Student: The target is a STAS/SEC14 domain-containing protein from Comamonadaceae: MSFDVLIQRDAHFMRVKVAGHPSLDQLLSLFHLLAVESETWVHNTLLVDLRRVESQFTEAEQAEVGREVAASLAHLRRIASVVPTHRLTRISERAAKQNGMDVCVFDVEDDAIDWLAATA

The site spans strands near its N-terminus and a helix. Our binder is a nanobody, numbered sequentially, that starts as: EVQLVESGGGLVQPGGSLRLSCAASGFIISDARIHWVRQAPGKGLEWIGRIEIDGTTYYAPSLKSLVTISRDNSKNTLYLQMNSLRAEDTATYYCVRVDFPNENQALIHWGQGTTVTVSS

Backbone model:
Amino acid sequence: MSFDVLIQRDAHFMRVKVAGHPSLDQLLSLFHLLAVESETWVHNTLLVDLRRVESQFTEAEQAEVGREVAASLAHLRRIASVVPTHRLTRISERAAKQNGMDVCVFDVEDDAIDWLAATA
Amino acid sequence: EVQLVESGGGLVQPGGSLRLSCAASGFIISDARIHWVRQAPGKGLEWIGRIEIDGTTYYAPSLKSLVTISRDNSKNTLYLQMNSLRAEDTATYYCVRVDFPNENQALIHWGQGTTVTVSS
């Protein structure tokens, strides 16, 4: 079963939308690919929209996603994720922060965009 | 509509060679950037290389002498040639399409993978 990814250059950040039912391995593979693809990006902030992802991940798997984001995308300044409210656990966010990556997870896209625009 | 089907995986002896195929449908293979990636059991994902629209290839430095990416536009198929296989090359291998409908957007499509087992 495949899943779809759209990368879009917005005015001030890059946007990645994920839809479908990716496995954990496929999602981790996406972050490795984004590490390579981001070498040509004009922006160093990223919005990851996961609201259309149907997959369910355990707490251990969510922590692994956070560690992988920190390992693969450390060259980006900030990463915001947007998830449905019922998936707002902050487990991947905490794992990424523990590994040095400035990540925050939101259930409202405009909050994520505002956070990405804020200066550190 | 867009599909990528990897094939050619299987059991191979150490020191052997294997050619994986990635058959594309729903798009012309030379109109997209395509990556090969792999996931070994219990390990993080690894980028192998890519072929650009113009045919230029890039490889992970550690694999450059062991792998070759090519495509046959008449068969709409991408290939990964792997030589001198070792147990650590055991993984599921994926081809990943990156299509650019315009300069601000990229679309990513993931294959389902083909498994290579190198028995020691």
């Amino acid at each position: 079963m495949s899943f779809d990814v759209l990368i879009q250059r917005d005015a001030h950040f890059m946007r990645v939308k994920v839809a479908g039912h990716p496995s954990l391995d496929q999602l981790l593979s996406l972050f490795h690919l984004l590490a390579v693809e981001s070498e040509t990006w004009v922006h160093n902030t990223l919005l990851v929209d996961l609201r259309r992802v149907e997959s369910q991940f355990t707490e251990a798997e969510q922590a692994e996603v956070g560690r992988e984001v920190a390992a693969s995308l450390a060259h980006l300044r900030r990463i915001a994720s947007v998830v449905p409210t019922h998936r707002l656990t902050r487990i991947s966010e905490r794992a990424a922060k523990q590994n040095g990556m400035d990540v925050c997870v939101f259930d409202v896209e405009d909050d994520a965009i505002d956070w990405l625009a804020a200066t550190a | 509509e867009v599909q990528l089907v990897e094939s050619g995986g299987g059991l191979v002896q150490p020191g052997g060679s294997l050619r994986l195929s990635c058959a594309a449908s729903g798009f012309i293979i030379s109109d997209a950037r395509i990556h090969w990636v792999r996931q070994a059991p219990g390990k993080g994902l690894e980028w192998i290389g890519r072929i650009e629209i113009d045919g230029t290839t890039y490889y992970a430095p550690s694999l450059k002498s062991l792998v070759t990416i090519s495509r046959d536009n008449s068969k709409n198929t991408l290939y990964l040639q792997m030589n001198s296989l070792r147990a650590e090359d055991t993984a599921t291998y994926y081809c990943v399409r990156v299509d650019f409908p315009n300069e601000n957007q990229a679309l990513i499509h993931w294959g389902q993978g083909t498994t290579v087992t190198v028995s020691s």

How do they meet?

Tutor: All structures and binding effects here come from computer modelling, not measurement. The binder's CDR3 pairs backbone to backbone with a target strand at Val5, Ile7 and Arg9, while CDR1 and the framework cover the helix. This design is the current lead, against which a mutant is compared.

Student: What does V98R/Q105L/A106Y do in CDR3?

Tutor: It ranks far lower. Binder Val98 originally rests against target Glu37, Gln105 against Leu6 and Gln8, and Ala106 against Ile7. The mutant cannot be placed reliably. Larger side chains may crowd the interface, but no single mutation can be blamed.

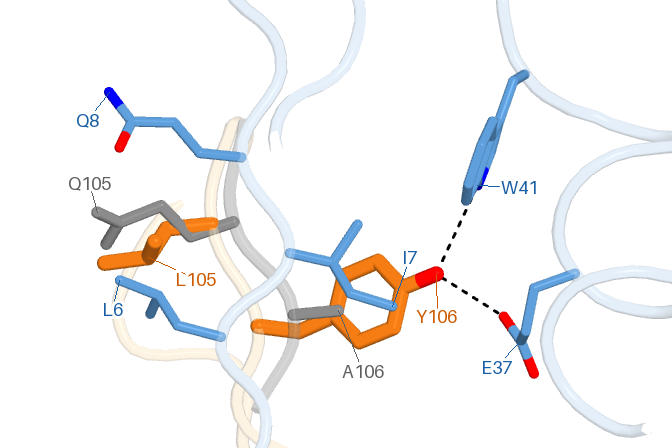
A106Y and Q105L near target Leu6, Ile7 and Gln8, with old side chains gray, new ones orange and target residues blue. Throughout, dashed lines are the polar contacts of just the one model drawn; the text follows the consensus of the predictions, so the two can differ.

Student: And N104E alone, in the same loop?

Tutor: Predicted affinity decreases sharply. Binder Asn104 shares a backbone hydrogen bond with target Arg9, whereas the mutant has no dependable binding geometry. Glutamate might seem a good partner for arginine, so the contacts leave this unexplained.

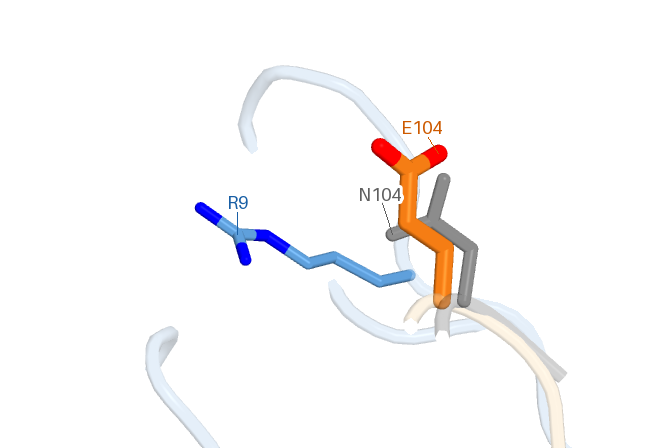
N104E beside target Arg9.

Student: How about V98K/N104L/Q105N?

Tutor: That ranks far lower, with no trustworthy placement. It alters the binder's contacts with target Glu37 on the helix and Leu6, Gln8 and Arg9 on the strand all at once, so the causes are inseparable.

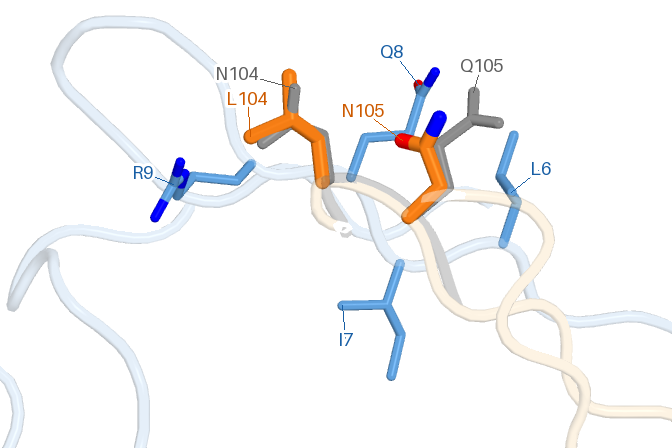
Q105N and N104L along target Leu6 to Arg9.

Student: What happens with F100L/N104D/H109F, also in CDR3?

Tutor: Predicted affinity decreases greatly, and the complex is uncertain. In the current lead, binder Phe100 and His109 only graze target Glu37 and Asp4. An acid at 104 is again a suspect, though not isolated here.

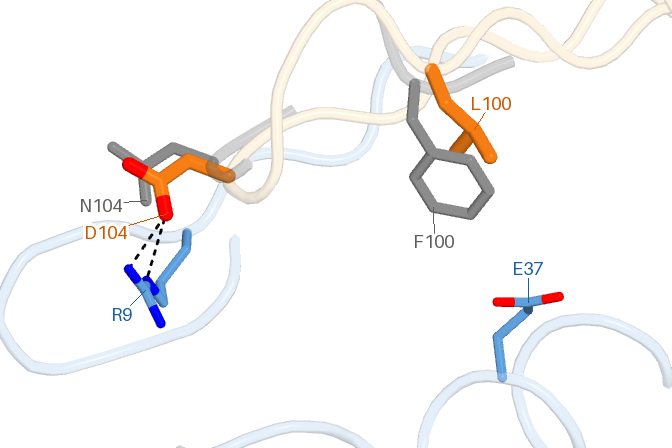
N104D and F100L with target Arg9 and Glu37.

Student: R33H/H35F/I108L changes both CDR1 and CDR3. How does it fare?

Tutor: It ranks about the same, so it is not kept. Target Glu37 loses its salt bridge with binder Arg33 and its hydrogen bond with His35. Binder Leu108 retains the backbone bond to target Val5 but packs less widely. New framework contacts, from Gln39 to target Ser29 and Leu45 to target Leu33, may compensate.

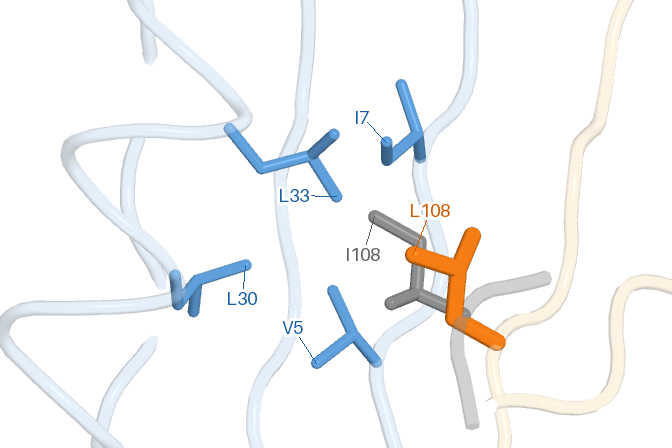
I108L among target Val5, Ile7, Leu30 and Leu33.

Student: What about T57I in CDR2?

Tutor: It ranks higher and becomes the current lead. Neither threonine nor isoleucine steadily touches the target. Binder Trp110 gains contact with target Met1, but any connection is indirect.

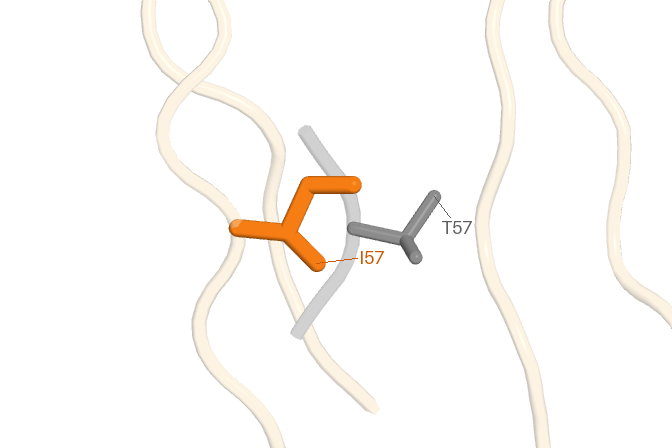
T57I, with no target residue close enough to draw.

Student: And A106I/I108L/H109Y in CDR3?

Tutor: Predicted affinity decreases steeply. The backbone bonds to target Ile7 and Val5 survive, but binder Leu108 loses isoleucine's packing against Ile7 and Leu33, and Tyr109 makes no stable contact. Binder Gln105 also releases target Gln8, and Trp110 releases Met1. The added bulk may shift the loop.

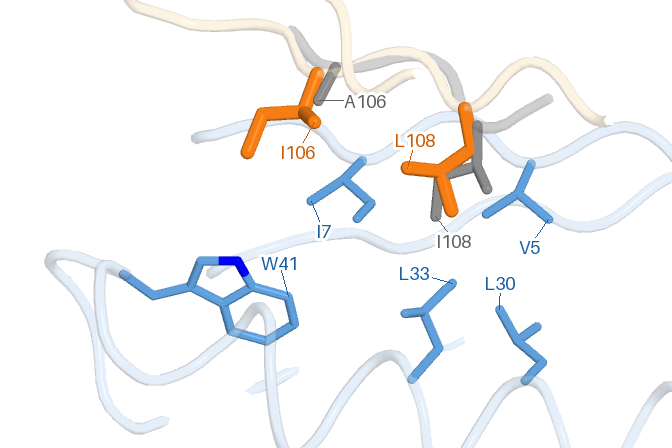
I108L and A106I near target Val5, Ile7 and Leu33.

Student: What does I108F do by itself?

Tutor: It ranks far lower. Phenylalanine keeps isoleucine's contacts with target Val5, Ile7 and Leu33 and also reaches Leu30 and Glu37. More contact need not mean a better fit: the ring may be too large for the space between strand and helix.

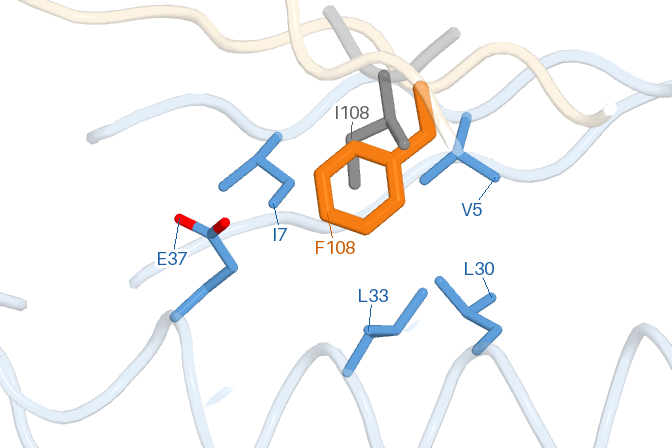
I108F among target Val5, Ile7, Leu30, Leu33 and Glu37.

Student: How does R33W/A106L/I108G compare?

Tutor: There is a large decrease in predicted affinity, and no reliable docking. Tryptophan cannot replace binder Arg33's salt bridge to target Glu37, leucine adds bulk beside target Ile7, and glycine removes the hydrophobic side chain at 108. Any of these could contribute.

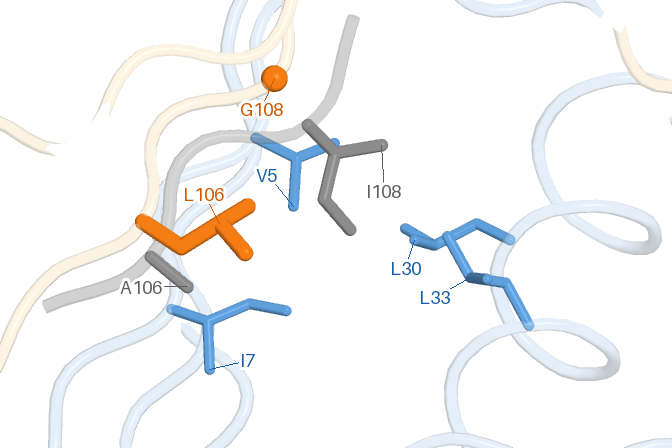
I108G and A106L with target Val5, Ile7 and Leu33.

Student: A32S/I57T/Q105E changes each CDR and restores Thr57. What follows?

Tutor: Predicted affinity increases, making this the current lead. Binder positions 32 and 57 have no lasting target contact before or after. Glu105, like glutamine, lies against target Leu6 and Gln8 and hydrogen-bonds to Gln8. These unchanged contacts do not reveal which mutation helps.

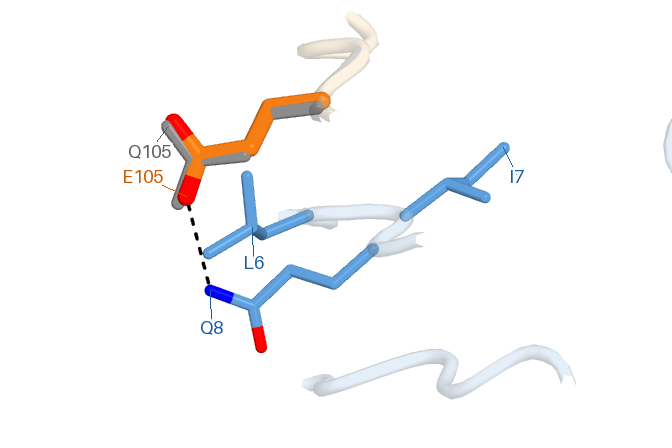
Q105E beside target Leu6, Ile7 and Gln8.

Student: What about N104T?

Tutor: The ranking hardly moves, so Asn104 stays. Threonine preserves both the backbone bond and the packing with target Arg9, suggesting that neither requires asparagine.

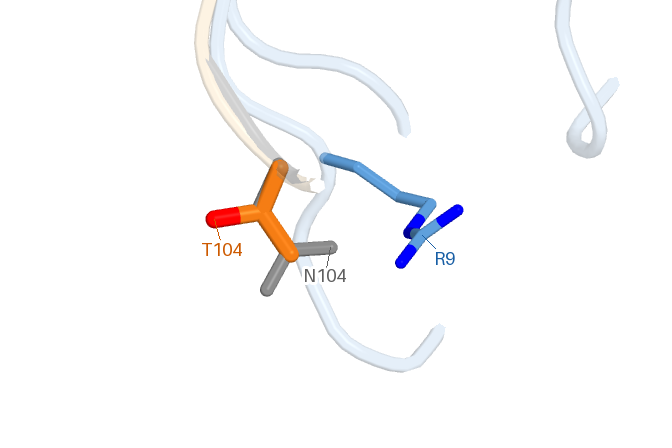
N104T beside target Arg9.

Student: And I34V/Y58K/D99Y, again one in each CDR?

Tutor: This mutant ranks higher and takes over as the current lead. Where binder Tyr58 has no steady contact, Lys58 forms a salt bridge with target Glu39, and binder Arg50 gains one too. Matching that acid on the helix plausibly helps. Positions 34 and 99 remain out of contact, but could contribute by shaping the loops.

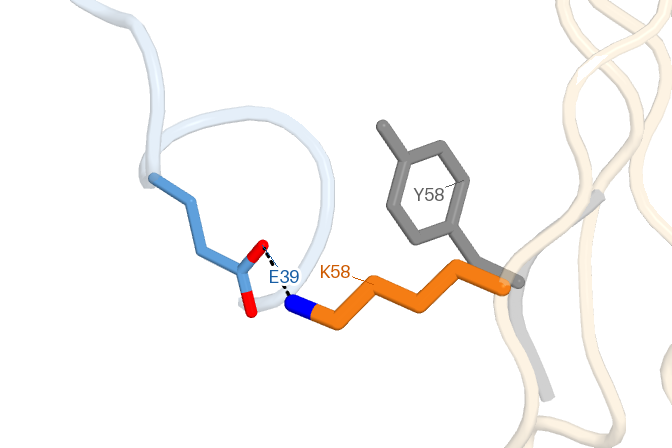
Y58K beside target Glu39.

Student: What does I108L do alone?

Tutor: Predicted affinity is essentially unchanged, and Ile108 stays. Leucine keeps the backbone bond and the packing against target Val5 and Ile7. It loses target Leu33, which binder Val96 now touches. That points toward the other mutations, or their combination, in A106I/I108L/H109Y, although the background differs.

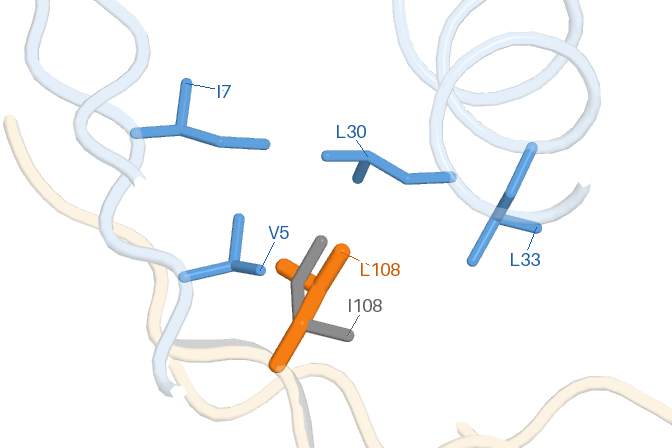
I108L with target Val5, Ile7, Leu30 and Leu33.

Student: How about E105F?

Tutor: It ranks lower. The ring still lies against target Leu6 and Gln8 but cannot make the hydrogen bond to Gln8, which may explain the decrease. Salt bridges shift too: binder Arg50 loses target Glu39, while binder Glu103 gains target Arg9.

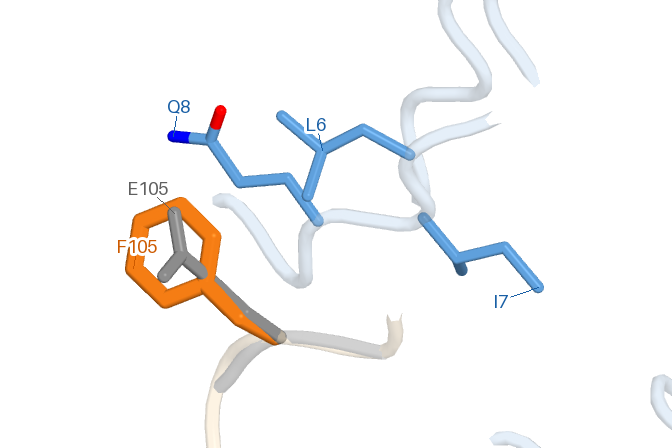
E105F near target Leu6, Ile7 and Gln8.

Student: And F100K?

Tutor: Predicted affinity decreases sharply. Binder Phe100 only brushes target Glu37, and lysine finds no stable partner despite its opposite charge. Contacts do not explain so large an effect; perhaps the ring supports CDR3's shape.

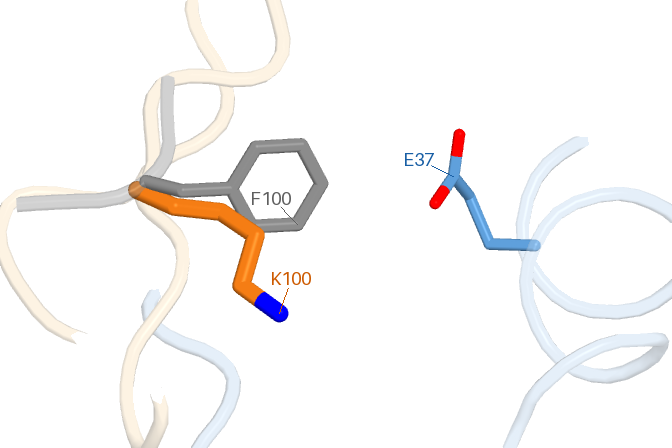
F100K near target Glu37.

Student: What happens with N104L?

Tutor: It ranks about level and is not kept. Leucine retains the backbone bond and packing with target Arg9, but loses an additional hydrogen bond that Asn104 makes to it in the current lead. Binder Arg50's bridge to target Glu39 also goes, so both interactions seem dispensable here.

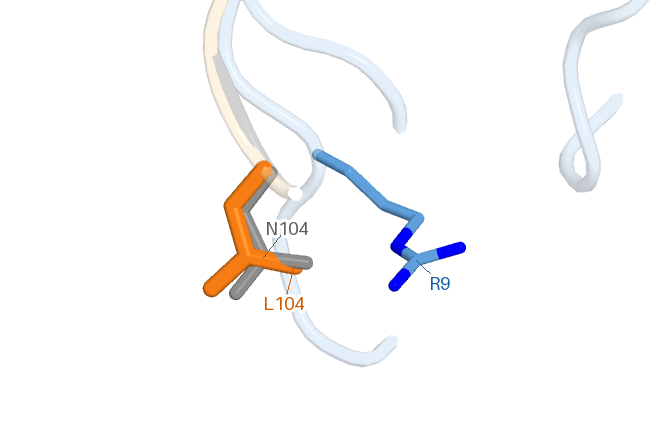
N104L beside target Arg9.

Student: And K58S/F100W/L107N?

Tutor: That ranks far lower. Binder Ser58 loses the salt bridge to target Glu39, and Asn107 only skims the strand where leucine covers target Leu6. Binder Trp100 reaches target Ile7, but Asn104 and Glu105 each lose a hydrogen bond, to target Arg9 and Gln8. The losses probably outweigh the new contact.

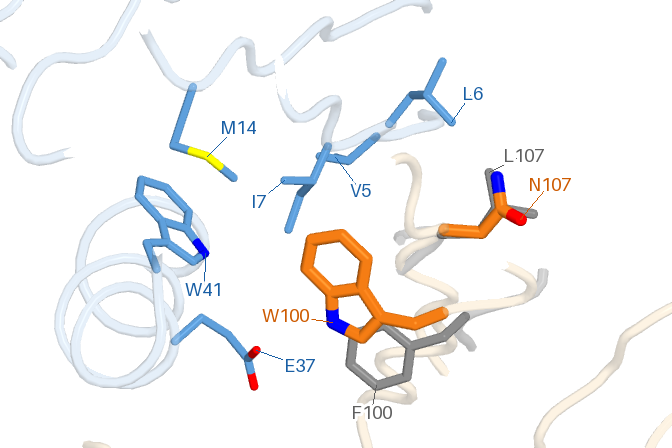
F100W and L107N near target Val5, Leu6, Ile7 and Glu37.

Student: Which design ranks highest overall?

Tutor: The one carrying A32S/I34V/Y58K/D99Y/Q105E, which ranks far higher than the start and has a confidently predicted interface: EVQLVESGGGLVQPGGSLRLSCAASGFIISDSRVHWVRQAPGKGLEWIGRIEIDGTTKYAPSLKSLVTISRDNSKNTLYLQMNSLRAEDTATYYCVRVYFPNENEALIHWGQGTTVTVSS

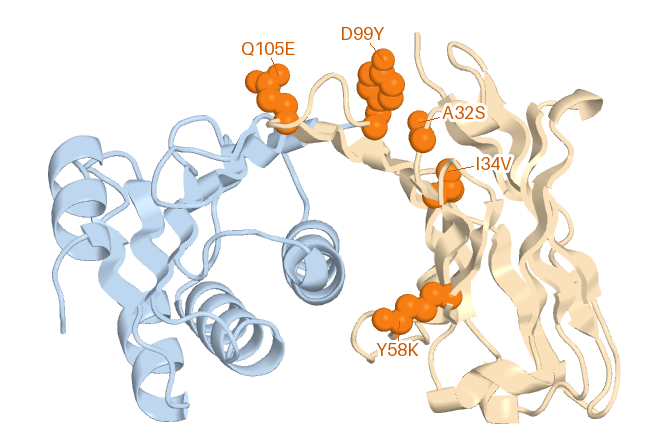
The final complex, with the target pale blue, the binder pale orange and side chains that differ from the start as orange spheres.

Student: So what does this target want from a binder?

Tutor: The predictions favor a CDR3 whose backbone at 104, 106 and 108 pairs with target Arg9, Ile7 and Val5. Along that loop they favor isoleucine or leucine at 108, a hydrogen-bonding side chain such as glutamate at 105, and phenylalanine at 100. Position 104 accepts asparagine, threonine or leucine. Val98, small Ala106 and hydrophobic Leu107 look worth keeping, though they change only in combinations.

On the helix, the favored design sets framework Leu45, Trp47 and Trp110 against target Ser29, His32, Leu33 and Val36. Binder Arg33 and His35 meet target Glu37, though they appear replaceable, and positively charged Lys58 and Arg50 meet target Glu39.

The predictions disfavor phenylalanine at binder position 108 or 105, lysine at 100 and, at least in the starting design, glutamate at 104.